# Mutating a minibinder against a ribonuclease P protein

The target was the ribonuclease P protein component from an unclassified member of the Parcubacteria group.

Target sequence: MLPTRSRLTGRTASFVAKRGRSIGGAILRIKWAPARGPLSRATVVAGLTVSKSAVVRNRLKRQCREALRPLLARISPPINLMVFITKAAIGKSFFELKSELEQLLKKARLI

Starting binder sequence: EEEEDEDEDEIYERLAEEGEENESVNASGNEANNRKWRLYKRLQRRYNSLKASGASAETIERVFRLMDRLYDAWEADFEREEKKKQ

Backbone model:
């Protein structure tokens, strides 16, 4: 085993963003690729296409990370996962975000 | 730290859009990528089956190493293609 591949470098995230498997929903899109180690890792993305307000983007990212936390434990085998928030996520409840995230992961057969 | 995250998010959004566009424009180029994903799915199923059956750690690790080598090949190709865009 390598000493480590960078545990989550910009190169790895860039690879997943561009070449990963992709499934989109109404308010989120997931992209993923195999993980390098025994644990799944995730990154939540909300750029200017979602909102020009950093406060709004950071709140959405925090909500999505919290929704994702219990779902990550159910993913097998380990993956590097990216969750792309869309503008349609603005105004959605925590439950709506978690529900779609779970549905996308099931559609991808990761849980 | 949060400023870096926002800069990276713009990069990741752009790359994700490019990835979706490439599927519609370069269908032939996507065939090699699709073959790698089919192999990965096969290995993923075996990995999950071995874990569910309680197979030895050595056996499970062997399948995981094959998945890791596939990922290395993809990442190496991606890095090479990104350098050509300079």
């Amino acid at each position: 085993m390598l000493p480590t591949r960078s545990r989550l470098t910009g190169r790895t995230a860039s690879f997943v963003a561009k070449r990963g498997r992709s499934i989109g929903g109404a308010i989120l899109r997931i992209k993923w690729a195999p993980a390098r180690g025994p644990l799944s890792r995730a990154t939540v993305v909300a750029g200017l296409t979602v909102s020009k307000s950093a406060v709004v983007r950071n709140r959405l990212k925090r909500q999505c990370r919290e929704a994702l936390r219990p779902l990550l434990a159910r993913i097998s085998p380990p993956i590097n996962l990216m969750v792309f928030i869309t503008k349609a996520a603005i105004g959605k409840s925590f439950f709506e975000l978690k529900s779609e995230l779970e549905q996308l992961l099931k559609k991808a057969r990761l849980i | 730290e949060e400023e870096e995250d926002e800069d990276e998010d713009e990069i990741y959004e752009r790359l994700a859009e490019e990835g979706e566009e490439n599927e519609s424009v370069n269908a032939s180029g996507n065939e090699a990528n699709n073959r790698k994903w089919r192999l990965y799915k096969r290995l993923q199923r075996r990995y999950n089956s071995l874990k569910a059956s309680g197979a030895s750690a050595e056996t499970i690790e062997r399948v995981f190493r094959l998945m890791d080598r596939l990922y290395d090949a993809w990442e190496a190709d991606f890095e090479r293609e990104e350098k050509k865009k300079q």

All structures, and all gains, losses and neutral effects on binding, were computed rather than measured.

## Asp77→Glu

Asp77→Glu was introduced into the binder's third helix, and predicted binding was essentially unchanged. Neither side chain made steady contact with the target, so the extra methylene group probably had little to act on. The starting design was kept.

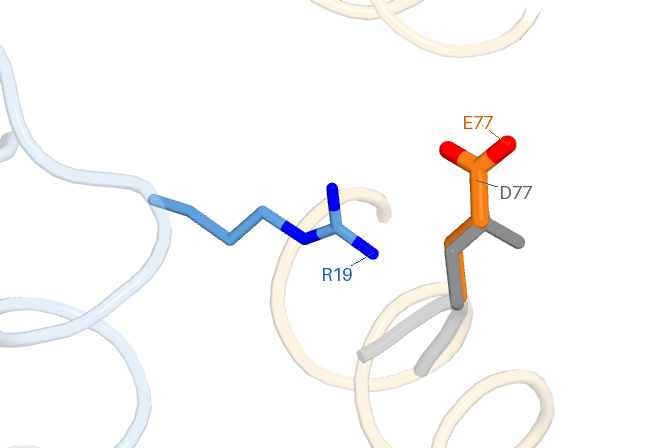
Asp77→Glu is shown with target Arg19, with the old side chain in gray, the new one in orange and the target residue in blue. Only one of the repeated predictions is pictured each time, with dashes for its possible hydrogen bonds; only those that persist from model to model count as bonds in the text.

## Gly19→Pro

The Gly19→Pro form was predicted to perform worse than the starting design and was dropped. The glycine, in the first helix, had only grazed target Lys18, and the variant could not be placed on the target with confidence. Proline lacks a backbone amide hydrogen and may have distorted the helix.

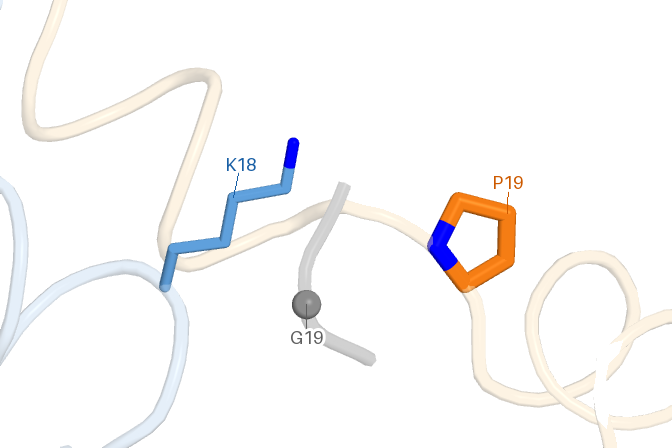
Gly19→Pro is shown near target Lys18, with the variant laid onto the earlier design's pose.

## Glu13→Leu and Glu20→Ile

With Glu13→Leu and Glu20→Ile in its first helix, the binder was expected to grip the target far less tightly. Glu13 had hydrogen-bonded to target Thr49 and the backbone of Gly47, while Glu20 had hydrogen-bonded to target Ser22 and formed salt bridges with Arg29 and Lys31.

No reliable pose emerged, and the pair was discarded. Hydrophobic side chains may have suited these polar surroundings poorly, but the effects of the two mutations could not be separated.

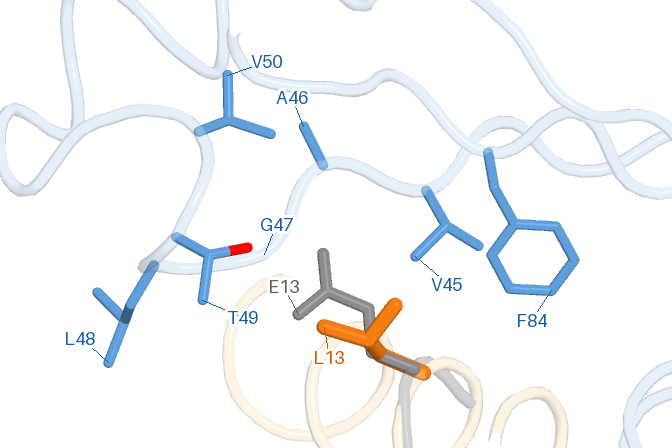
Glu13→Leu is shown with target residues including Gly47, Thr49 and Phe84.

## Val25→Asn and Tyr71→Ala

The variant carrying Val25→Asn and Tyr71→Ala was evaluated, and the predicted effect was beneficial. Position 25, in the first helix, had no steady target contact before or after. In the third helix, Tyr71 had lain against target Phe15, Ala33, Pro34 and Arg36, whereas alanine reached only Pro34.

Elsewhere, binder Tyr40 gained packing with target Trp32, Asp72 with Arg36, and Asp68 formed a hydrogen bond to the target's Gly37 backbone. Binder Trp37 and Tyr47 lost contact with target Gly20 and Pro78, respectively. Removing the bulky ring may have let the helices settle differently, although neither mutation was tested alone. Both were carried forward in the best design so far.

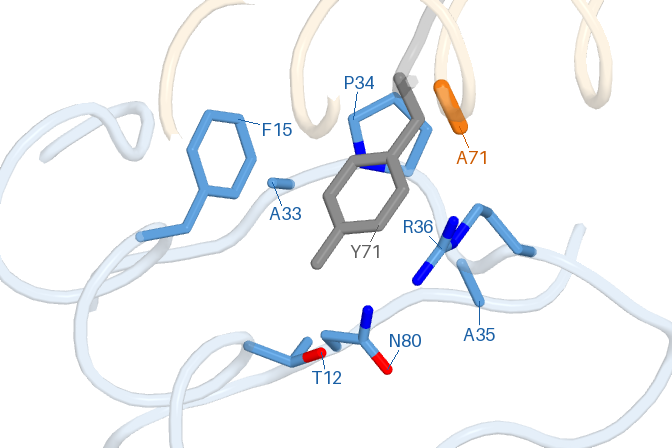
Tyr71→Ala is shown with target residues including Phe15, Ala33, Pro34 and Arg36.

## Asp5→Glu

Asp5→Glu was made in the binder's N-terminal loop, with no appreciable change in computed binding. Aspartate had lacked a steady partner, while the longer glutamate formed salt bridges with target Lys61 and Arg65. Ion pairs on a flexible loop may barely repay the cost of ordering it. The mutation was not retained.

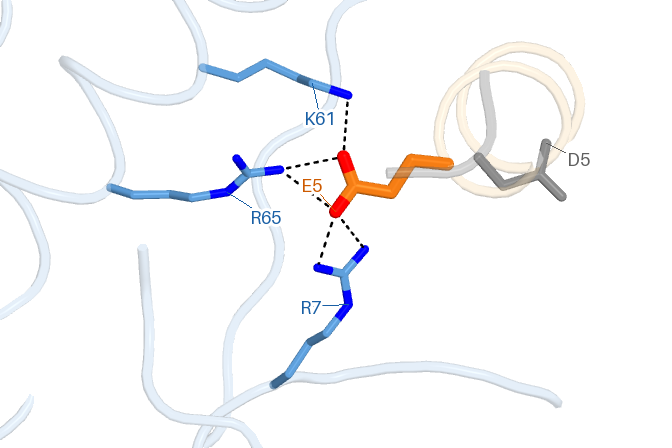
Asp5→Glu is shown with target Arg7, Lys61 and Arg65.

## Glu4→Ser

The Glu4→Ser form was predicted to perform on a par with the best design so far and was set aside. In the same loop, Glu4 had brushed target Arg7, Val44, Lys61 and Arg65, and serine made no lasting contact. Those glancing interactions apparently contributed little.

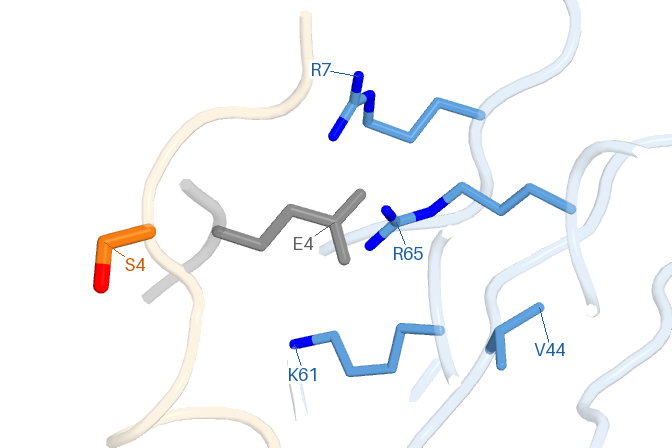
Glu4→Ser is shown with target Arg7, Val44, Lys61 and Arg65.

## Glu13→Asp and Asn48→His

The binder with Glu13→Asp and Asn48→His was expected to hold the target about as tightly as the best design so far. The shorter aspartate lost the hydrogen bonds to target Gly47 and Thr49, keeping only marginal contact. In the second helix, histidine preserved Asn48's hydrogen bond to the backbone of target Ser76 but lost the one to its side chain.

Binder Tyr47 and Lys51 gained hydrogen bonds to that serine, while some packing against target Gly37, Gly47 and Pro77 disappeared. Gains may have offset losses, and Glu13's hydrogen bonds appeared dispensable in this combination. Neither mutation was kept.

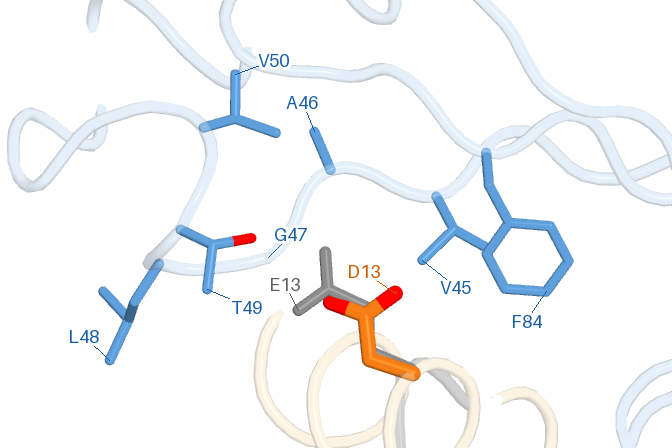
Glu13→Asp is shown with target residues including Val45, Gly47, Thr49 and Phe84.

## Glu10→Arg

The Glu10→Arg variant was assessed, and its computed effect was inconsequential. In the first helix, glutamate had packed against target Gly47 and Leu48 and hydrogen-bonded to the Leu48 backbone. Arginine kept only the Leu48 packing, which suggested that neither the negative charge nor the hydrogen bond was critical. Glu10 stayed.

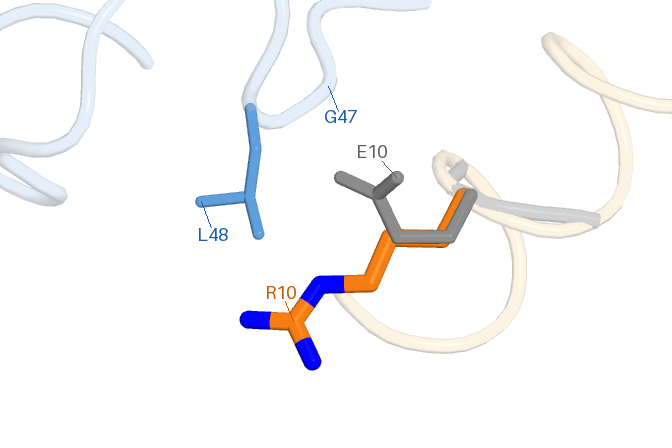
Glu10→Arg is shown with target Gly47 and Leu48.

## Glu75→Ile

Glu75→Ile was placed in the third helix, and predicted binding declined. Glutamate had packed against target Phe15 and Arg36 and formed a salt bridge with the arginine. Isoleucine kept only the Phe15 contact. Binder Trp37 gained contacts with target Arg19 and Gly20, while binder Asn48 lost its bond to the Ser76 backbone. Exchanging a carboxylate for a hydrocarbon beside a basic residue was a plausible cause of the decline, and the mutation was rejected.

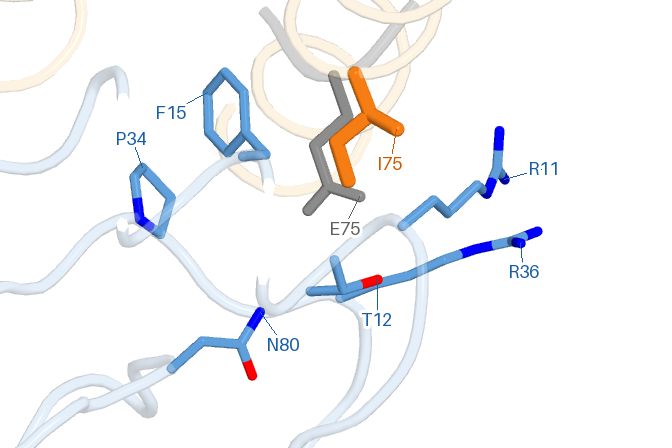
Glu75→Ile is shown with target residues including Thr12, Phe15 and Arg36.

## Glu1→Gln and Asn34→Asp

The form with Glu1→Gln and Asn34→Asp was predicted to match the best design so far. The N-terminal residue went from no steady contact to skimming target Arg7, while position 34, in the second helix, lost a faint contact with target Arg21. Packing against target Arg36 passed from binder Glu75 to Asp68. Both mutated sites seemed peripheral, and the pair was not adopted.

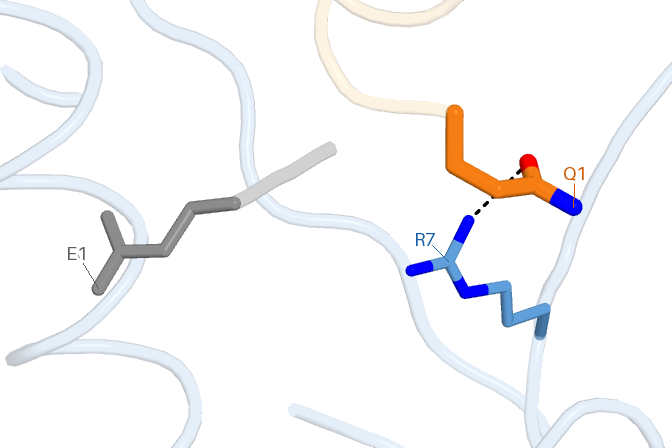
Glu1→Gln is shown near target Arg7, with the old binder laid onto the new pose.

## Trp37→Asp

The Trp37→Asp binder was expected to grip the target less tightly. From the second helix, tryptophan had spread across target Arg21, Trp32, Ala33 and Pro34. Aspartate offered only a salt bridge to Arg21, and binder Tyr40 also lost its packing against Trp32. An ion pair apparently could not replace the broad surface of the indole ring, so Trp37 remained.

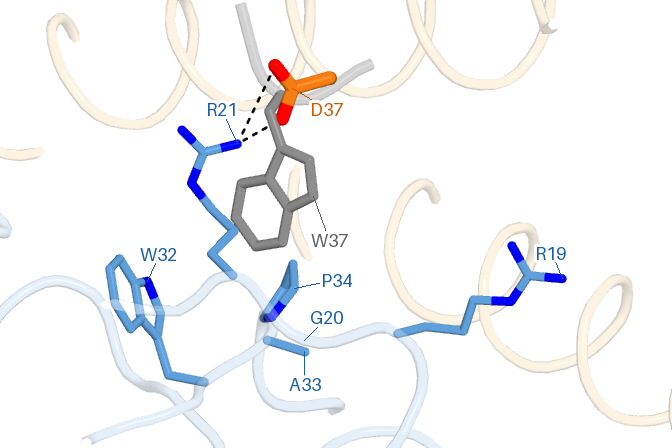
Trp37→Asp is shown with target residues including Arg21, Trp32, Ala33 and Pro34.

## Gln44→Arg

The Gln44→Arg variant was examined, and the mutation was computed to be beneficial. In the second helix, glutamine had rested against target Pro77 and hydrogen-bonded to the backbone of Arg109. Arginine preserved the proline packing and bonded instead to the backbones of Ser76 and Pro77.

Binder Asn48 lost a hydrogen bond to target Ser76, and binder Glu75 its packing against Arg36. Even so, the guanidinium group, with its several hydrogen-bond donors, probably suited the loop's carbonyls well. This variant became the best design so far.

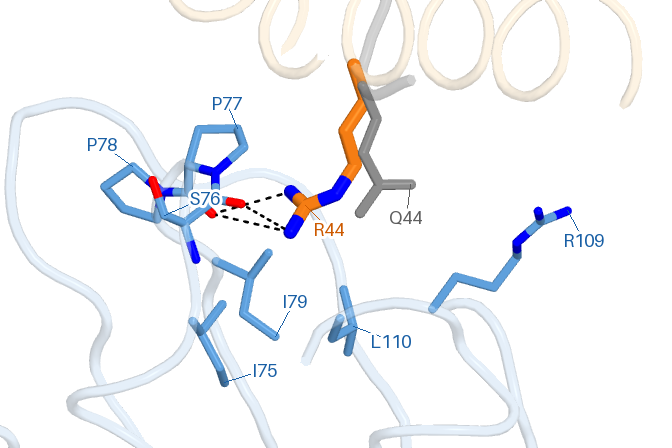
Gln44→Arg is shown with target residues including Ser76, Pro77 and Arg109.

## Trp74→His

Trp74→His was introduced into the third helix, and the predicted result was weaker binding. Tryptophan had touched both Phe15 and Pro34 of the target, whereas histidine reached only Phe15. Binder Glu75 also lost a hydrogen bond to target Thr12, and Glu79 its packing against Arg11. The smaller, more polar ring may have left Pro34 poorly covered. The mutation was dropped.

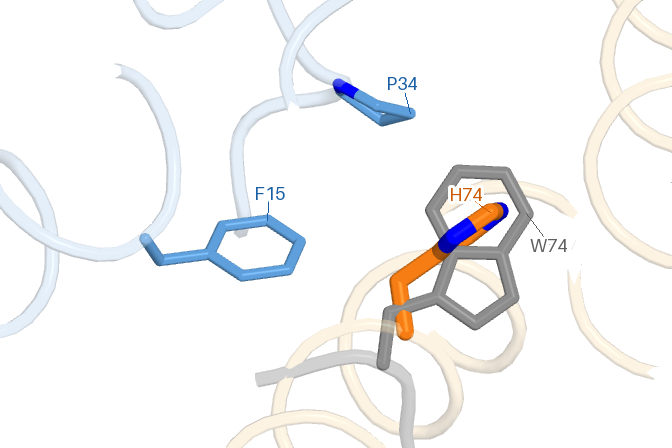
Trp74→His is shown with target Phe15 and Pro34.

## Met67→Gln

The Met67→Gln form was predicted to fall short of the best design so far and was discarded. Methionine, in the third helix, had packed against target Pro77, which glutamine scarcely reached. The two side chains are similar in length, so the polar amide was probably a poorer partner for the nonpolar proline ring.

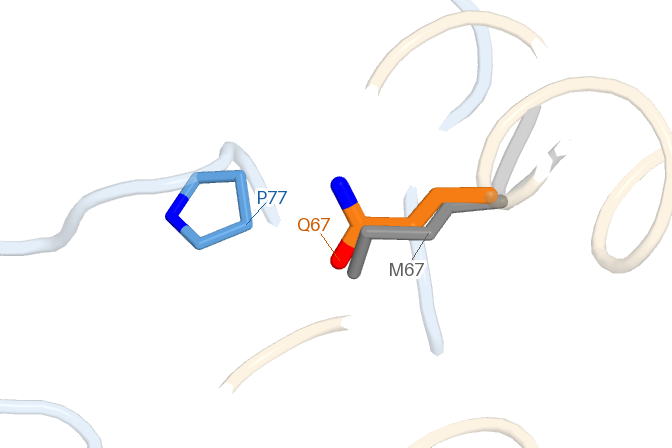
Met67→Gln is shown with target Pro77.

## Trp74→Met

The Trp74→Met binder was expected to hold the target more tightly. Methionine gave up tryptophan's contact with target Phe15 but kept the one with Pro34, the reverse of histidine. This suggested that nonpolar packing against Pro34 mattered more here. A flexible side chain may also have fitted more easily, though the contacts alone did not explain the gain over tryptophan. Met74 joined the best design so far.

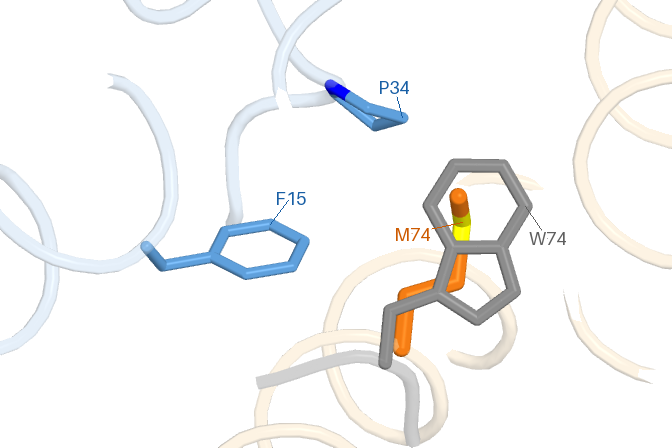
Trp74→Met is shown with target Phe15 and Pro34.

## Glu20→Ser and Phe78→Tyr

The variant with Glu20→Ser and Phe78→Tyr was evaluated, and the predicted net effect was negligible. Serine lost Glu20's hydrogen bond to target Ser22 and its salt bridge with Lys31. In the third helix, tyrosine packed against target Ser14, Phe15, Lys18 and Arg19, just as phenylalanine had. Glu20's contacts thus seemed expendable, unless the tyrosine compensated for them. The pair was not carried forward.

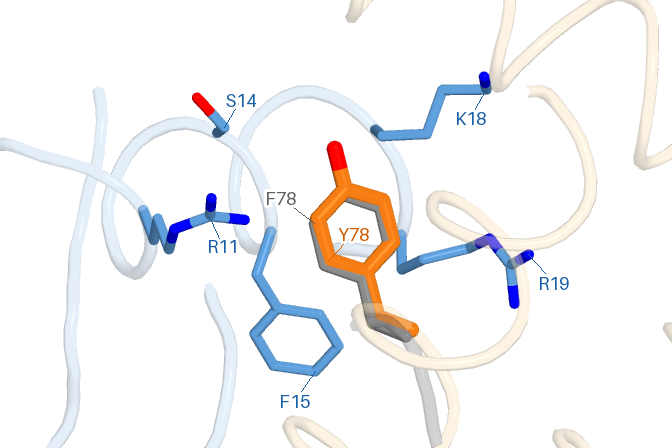
Phe78→Tyr is shown with target Arg11, Ser14, Phe15, Lys18 and Arg19.

## Glu2→Met

Glu2→Met was made in the N-terminal loop, and computed binding stayed about the same. Neither residue engaged the target steadily, so the added hydrophobic surface presumably found no partner. Glu2 was kept.

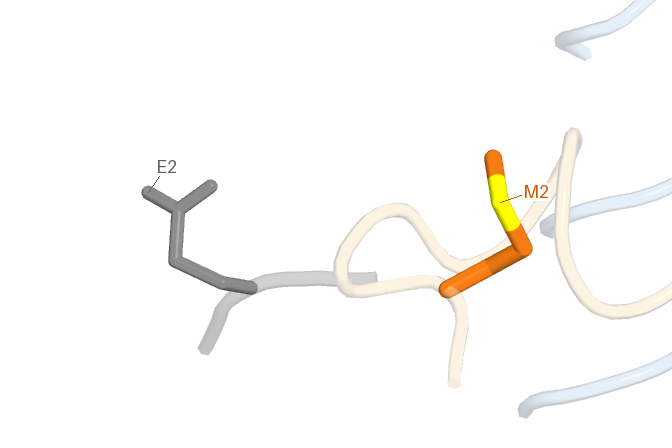
Glu2→Met is shown with the old binder laid onto the new pose and no target residue close enough to be drawn.

## Glu81→Arg

The Glu81→Arg form was predicted to perform about as well as the best design so far. Near the end of the third helix, it replaced a salt bridge to target Arg19 with a nearby like charge. Water may have screened the repulsion, but the contacts did not explain the tolerance. The mutation was not retained.

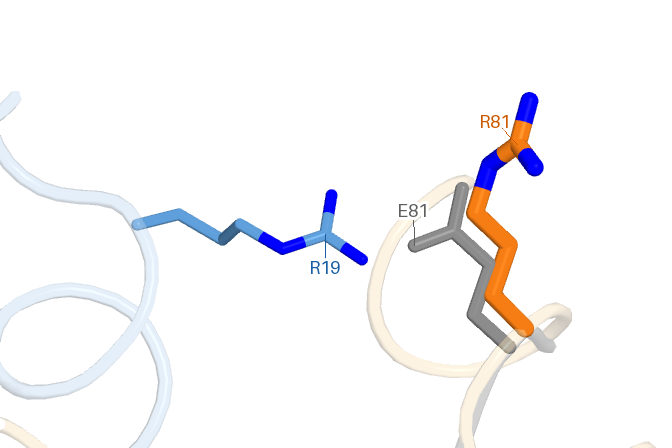
Glu81→Arg is shown with target Arg19.

## The final design and the target's preferences

The best design overall carried Val25→Asn, Gln44→Arg, Tyr71→Ala and Trp74→Met. It was predicted to bind far better than the starting design, with a confidently modelled interface.

Final binder sequence: EEEEDEDEDEIYERLAEEGEENESNNASGNEANNRKWRLYKRLRRRYNSLKASGASAETIERVFRLMDRLADAMEADFEREEKKKQ

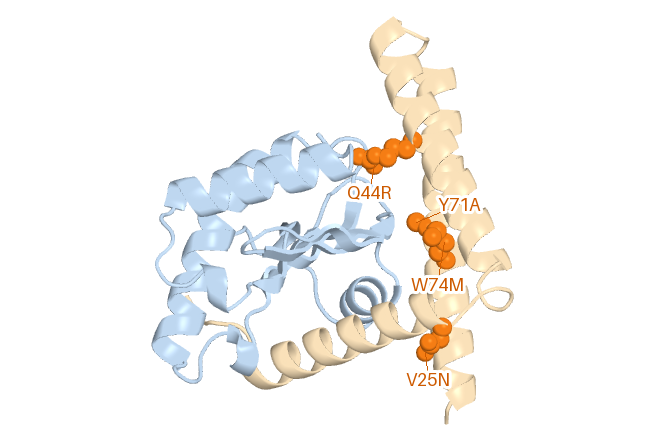
The final complex is shown with the target in pale blue, the binder in pale orange and the side chains that differ from the start as orange spheres.

The predictions favored nonpolar packing around two target prolines. At Pro34 and its neighbors, the binder did best with a broad aromatic side chain at position 37 and methionine at 74, alongside Tyr40. Alanine at 71 was favored, though only tested together with Asn25. At target Pro77, the preference was for a hydrophobic residue at binder position 67 and an arginine at 44 to bond to the loop backbone.

Binder position 78 accepted either phenylalanine or tyrosine against target Phe15 and its neighbors, and glutamate was preferred to isoleucine at 75. Binder Asp9, Tyr12, Leu15 and Ala16 also carried the modelled interface but were never varied. Acidic side chains complemented the basic target, yet adding or removing peripheral salt bridges made little predicted difference.

The predictions argued against proline at binder position 19, hydrophobic residues at 13 and 20 together, and polar replacements at the packing positions 37, 67 and 74.